# Residue replacements in a minibinder against a HEAT repeat protein

The target is a HEAT repeat domain-containing protein from Cyanobacteriota.

Target sequence: MTIVTSEEIAQFRSKLSNYPEAMKALDVIEDCEGDLEDAAISLAINAGQQPQRENSEWLDALARKCRAVICQKELRQDLLQNSYSSVFRYLIETPLLPKILVAPVLMYVVSQGVNSFCEPLDSKL

Starting binder sequence: SKVEKLREYMLDEMNRAPKMGDSYNVFKAQVKELIKEFKGEDKKQLKKLGDEFLKEYKKILKEMQ

Predicted structure:
Amino acid sequence: MTIVTSEEIAQFRSKLSNYPEAMKALDVIEDCEGDLEDAAISLAINAGQQPQRENSEWLDALARKCRAVICQKELRQDLLQNSYSSVFRYLIETPLLPKILVAPVLMYVVSQGVNSFCEPLDSKL
Amino acid sequence: SKVEKLREYMLDEMNRAPKMGDSYNVFKAQVKELIKEFKGEDKKQLKKLGDEFLKEYKKILKEMQ
């Protein structure tokens, strides 16, 4: 279970204000009181997917699909400096996941710790 | 070796992807992004490996039908 604060939600709204998909996702995250897993399930159903609530790793599995993108040197450094626009734009242009799920995935990765999230790939690159 | 360790990583992702409902095109995109960061001979070997995983993934999807 990953809960983000109202302050974290506001920060992402400020940094991603030009992206309607992010703003819609952040509205749902706020409606779910910052529960990223509940919000991602709600957004996925509306995007025509069938997430399994009983799979506690569902949001993590979505994030893992994006690991090769997120952990690229420049994008990873952007996230470490709380700069989200470039990685968001990159991810919504790929077919890895529905556009509406990119914001909850990014917030999940930031909450887990970007360096920790990228560690399984670092030893290979 | 880096290629060998990356094979293990891709195998793990291939085993999870059908359970997530990932289409062939989604899995293919993940493989392509993973290979992008390599250059030279390593990239050639990884492209070959990626093609093998894409063929295997297609078989898995057909068996699930």

All structures and binding outcomes described here are computed predictions rather than measurements.

## Round 1: Ala29→Ile

Ala29, in binder helix 2, rests against target Pro95. Its replacement is predicted to be neutral, and the parent sequence stands. Isoleucine also reaches target Leu96, but binder Met20 leaves target Leu62, so gains and losses may cancel.

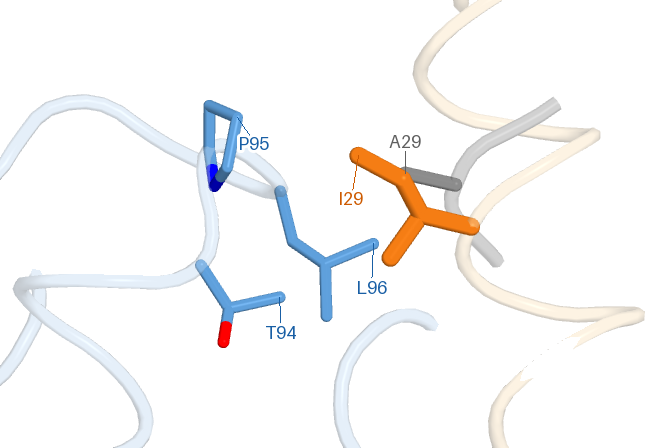
Ala29→Ile beside target Thr94, Pro95 and Leu96, with the old side chain gray, the new one orange and the target blue. These views use one predicted model apiece and draw its polar contacts as dashes; some don't hold up in repeat predictions, and the text doesn't count them.

## Round 2: Asn25→Glu

Asn25, in binder helix 2, has no persistent contact with the target. Predicted binding is much stronger with glutamate, and this variant becomes the parent sequence. Glu25 only grazes target Pro95, while binder Glu37 gains a hydrogen bond to the backbone of target Lys73. That bond also appears in round 1 without benefit, so the contacts leave the gain unexplained.

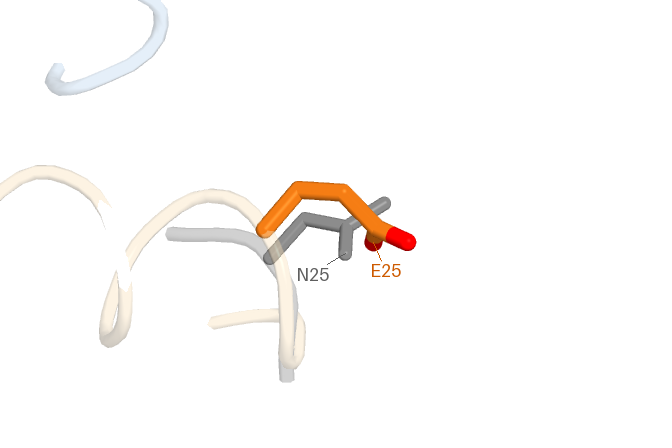
Asn25→Glu, with no target residue near enough to draw.

## Round 3: Glu25→Asn, Gln30→Glu and Glu37→Leu

In binder helix 2, Glu25 grazes target Pro95, Gln30 lies against target Lys65, and Glu37 contacts target Gln72 and the Lys73 backbone. The combination comes out ahead in the prediction, and all three replacements are carried forward.

Asn25 and Glu30 keep their predecessors' partners. Leu37 loses the backbone hydrogen bond but meets target Ala68 as well as Gln72. Added nonpolar packing and an acid near Lys65 could both help, although neither is tested alone.

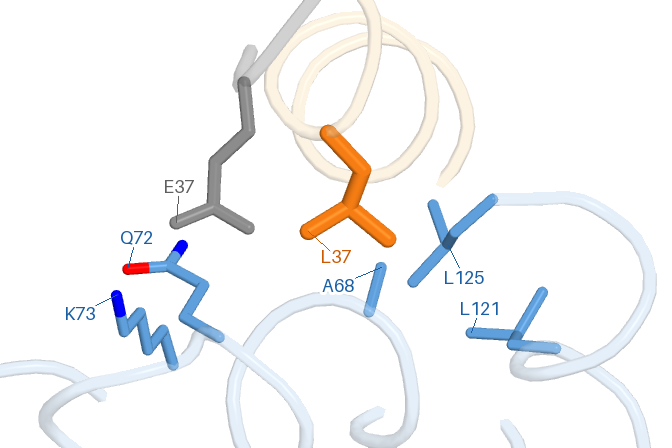
Glu37→Leu among target Ala68, Gln72, Lys73, Leu121 and Leu125.

## Round 4: Lys2→Arg, Glu13→Arg and Glu33→Val

In binder helix 1, Lys2 hydrogen-bonds to the backbone of target Leu125, and Glu13 brushes target Arg64 and Lys65. Glu33, in helix 2, lies against target Val69 and Tyr90 and hydrogen-bonds to Gln72 and Tyr90.

The set is predicted to be severely damaging and is dropped. The variant cannot be placed reliably on the target. Losing Glu33's hydrogen bonds or bringing Arg13 near basic target residues might be responsible, but the effects cannot be separated.

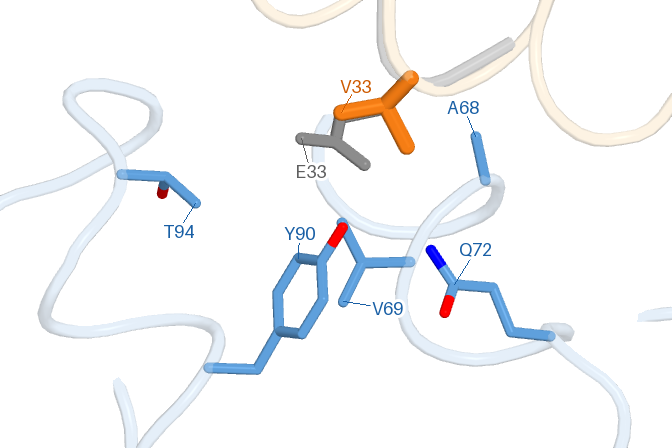
Glu33→Val, overlaid on the parent's pose, near target Val69, Gln72 and Tyr90.

## Round 5: Arg16→Glu

Arg16, in binder helix 1, touches target Ala61 and the similarly charged Arg64. Reversing its charge is predicted to be neutral, so arginine stays. Glu16 forms a salt bridge with target Arg53 and still touches Arg64, though no longer Ala61. Charge matching here apparently brings little net benefit.

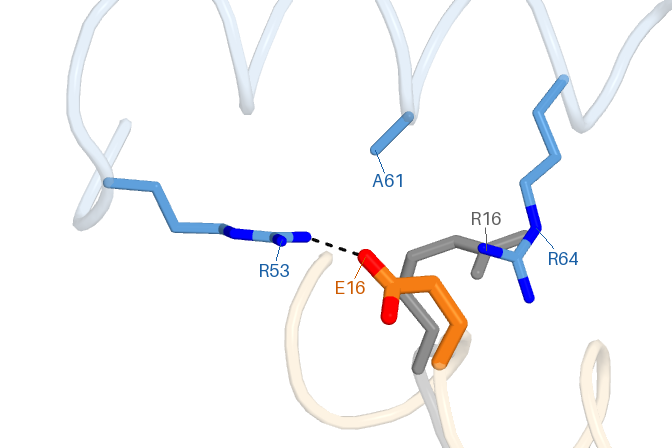
Arg16→Glu with target Arg53, Ala61 and Arg64.

## Round 6: Asn25→Asp

Binder Asn25 makes only glancing contact with target Pro95. Aspartate comes out level in the prediction and is not adopted. Its contact is equally slight, suggesting that an acid here is not in itself an advantage.

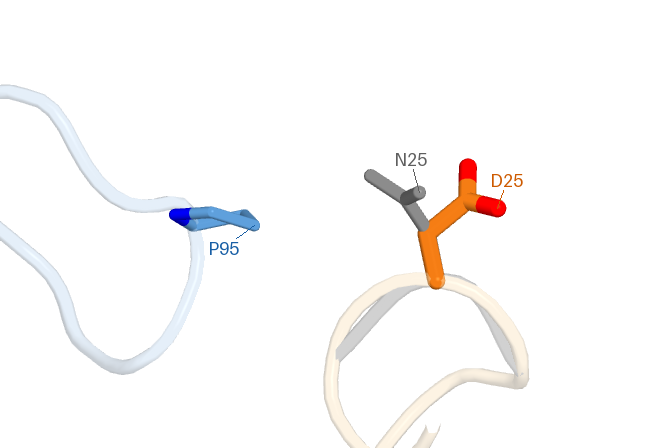
Asn25→Asp beside target Pro95.

## Round 7: Val26→Trp

Val26, in binder helix 2, sits against target Leu96. The predicted effect is strongly negative, and valine is retained. Tryptophan spreads across target Gln49, Leu62, Lys65, Leu96, Leu97 and Pro98. However, binder Arg16 and Met20 lose target Ala61, and Met20 also loses Leu62. The bulky ring probably makes its contacts at the expense of helix 1 packing.

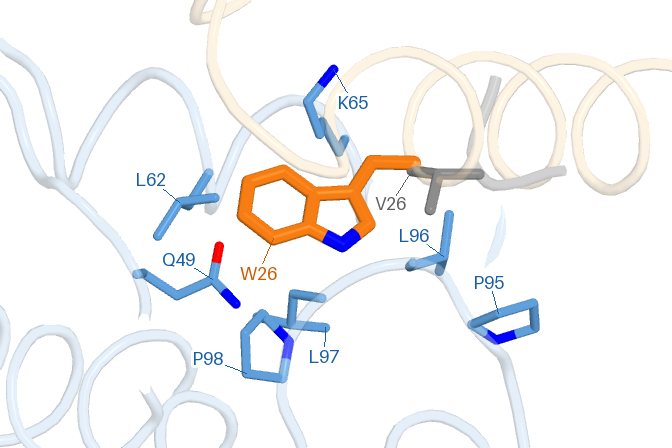
Val26→Trp with target residues including Leu62, Lys65 and Leu96.

## Round 8: Leu37→Lys

Binder Leu37 covers target Ala68 and Gln72. Lysine comes out far behind in the prediction and is discarded. No dependable bound arrangement emerges. Since glutamate and leucine are both accommodated here, the positive charge may be the difficulty, perhaps because target Lys73 is nearby.

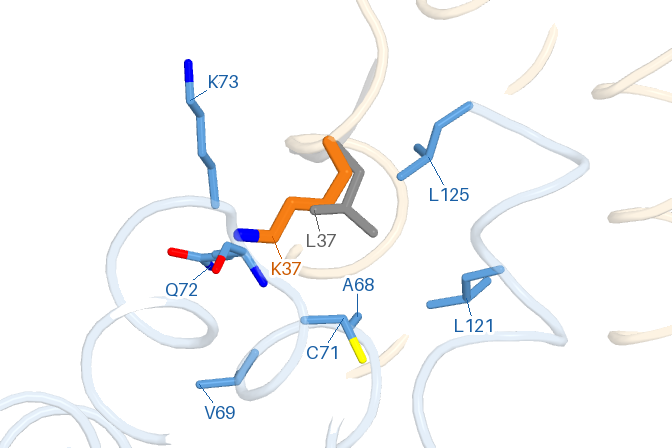
Leu37→Lys, overlaid on the parent's pose, near target Ala68, Gln72 and Lys73.

## Round 9: Ala29→Ile

In the current parent sequence, Ala29 touches both Pro95 and Leu96 of the target. Predicted binding is much weaker with isoleucine, so alanine remains. Ile29 keeps both partners, but binder Met20 loses target Trp58 and Ala61, and binder Arg16 also loses Ala61. Given the neutral result in round 1, room for a larger side chain seems to depend on the surrounding binder sequence.

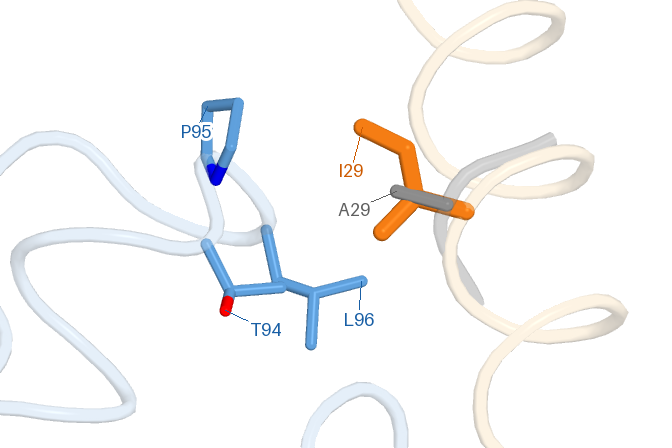
Ala29→Ile against target Thr94, Pro95 and Leu96.

## Round 10: Tyr9→Trp, Glu13→Asp and Leu34→Phe

Tyr9, in binder helix 1, hydrogen-bonds to target Arg67 and lies against Leu121 and Lys124. Binder Glu13 skims target Arg64 and Lys65, while Leu34, in helix 2, meets target Ala68 and Leu121.

Together, the replacements are predicted to be highly deleterious, and none is kept. Trp9 packs broadly but lacks the hydrogen bond, Asp13 makes no lasting contact, and Phe34 loses Ala68. Any of these losses could contribute.

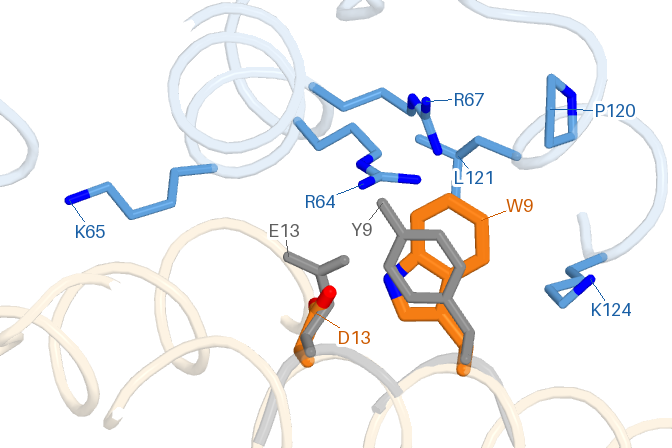
Tyr9→Trp and Glu13→Asp near target Arg64, Lys65, Arg67, Leu121 and Lys124.

## Round 11: Asn25→Lys

This replacement puts a positive charge where binder Asn25 brushes target Pro95. It is predicted to be tolerated without gain, leaving the parent sequence unchanged. Lys25 rests more fully on Pro95, yet this peripheral position appears indifferent to charge in the present background.

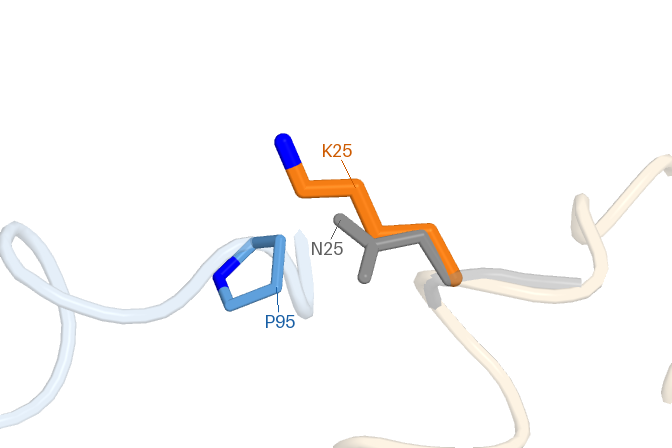
Asn25→Lys next to target Pro95.

## Round 12: Tyr9→Asn

Binder Tyr9 spans target Leu121 and Lys124 and hydrogen-bonds to Arg67. With asparagine, predicted binding is far weaker, and tyrosine stays. Asn9 retains only Lys124, probably because it is too short to reach Arg67 and has no ring to cover Leu121.

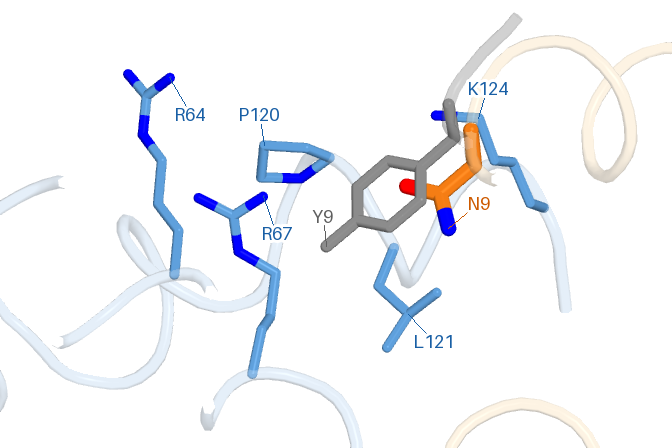
Tyr9→Asn with target Arg67, Pro120, Leu121 and Lys124.

## Round 13: Asp12→Glu, Glu33→Phe and Leu46→Phe

Binder Asp12, in helix 1, and Leu46, in helix 3, have no consistent target partners, whereas Glu33 engages target Val69, Gln72 and Tyr90. The predicted effect is large and negative, and the set is rejected. The binder's placement becomes uncertain. As in round 4, a nonpolar residue at position 33 is a plausible cause, but the accompanying replacements prevent firm attribution.

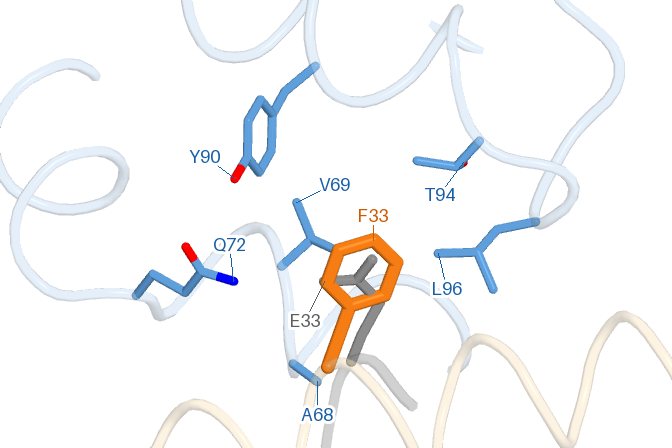
Glu33→Phe near target Val69, Gln72 and Tyr90.

## Round 14: Glu33→Asp

Binder Glu33, which touches target Val69 and hydrogen-bonds to Gln72 and Tyr90, is shortened by one methylene group. The variant comes out behind in the prediction, so glutamate is kept. Asp33 contacts only Val69. Binder Lys36 also loses its hydrogen bond to Tyr90, and binder Leu37 leaves Gln72. Because the charge is unchanged, reach is probably what matters.

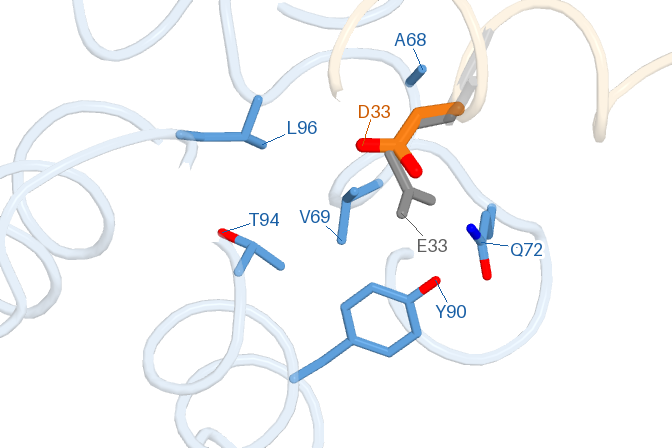
Glu33→Asp facing target Val69, Gln72 and Tyr90.

## Round 15: Val3→Met

Val3, near the start of binder helix 1, makes no sustained contact with the target. Methionine is predicted to be beneficial and enters the parent sequence. Met3 likewise has no regular target partner, so the contacts do not explain the improvement.

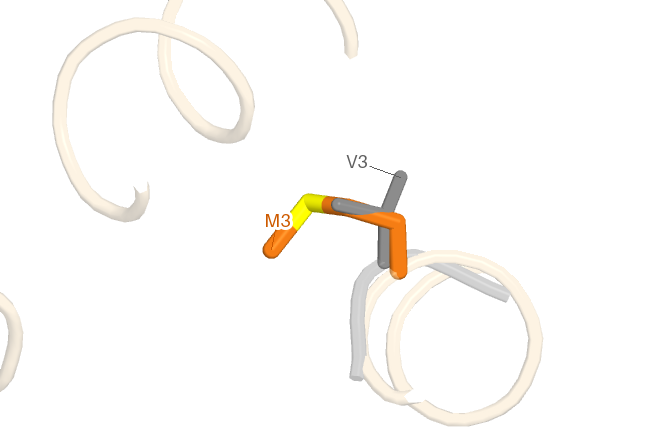
Val3→Met, with no target residue within drawing distance.

## Round 16: Leu6→Asn

Leu6, in binder helix 1, leans on target Lys124. The replacement is predicted to be very damaging and is not retained. Asn6 loses that contact, the binder shifts, and its Tyr9 separates from target Leu121. Leucine's nonpolar side chain probably helps seat this end of the helix.

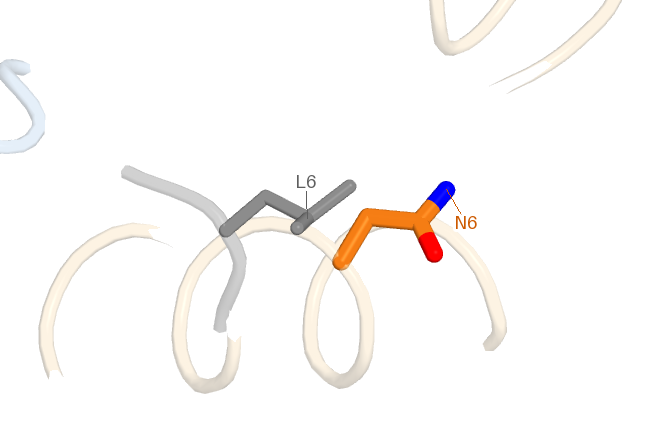
Leu6→Asn, with the parent binder overlaid on the new pose and no target residue close enough to show.

## Final sequence and what the predictions favor

The best design carries Val3→Met, Gln30→Glu and Glu37→Leu, and comes out far ahead of the starting binder in the prediction.

Final binder sequence: SKMEKLREYMLDEMNRAPKMGDSYNVFKAEVKELIKLFKGEDKKQLKKLGDEFLKEYKKILKEMQ

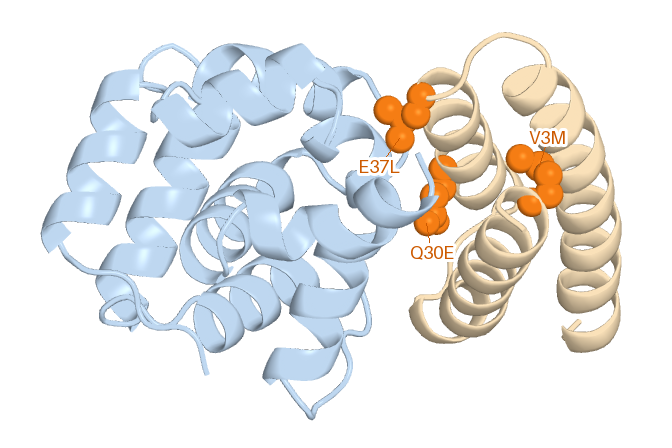
The final complex, with the target pale blue, the binder pale orange and side chains that differ from the start as orange spheres.

On binder helix 1, the predictions favor nonpolar Leu6 against target Lys124 and a tyrosine at position 9 that covers target Leu121 while hydrogen-bonding to Arg67. Binder Met20, though never replaced, appears important for packing against target Trp58, Ala61 and Leu62. Methionine is preferred to valine at position 3 for reasons that remain unclear.

On binder helix 2, they favor compact Val26 and Ala29 against the target's Pro95–Leu96 loop, and a glutamate at position 33, long enough to hydrogen-bond to target Tyr90. Binder Glu30 near target Lys65 and binder Leu37 over target Ala68 and Gln72 are favored in combination. In that background, charge at binder positions 16 and 25 matters little.

The predictions argue against small polar residues at binder positions 6 and 9, added bulk at 26 and 29, a shorter acid at 33 and lysine at 37.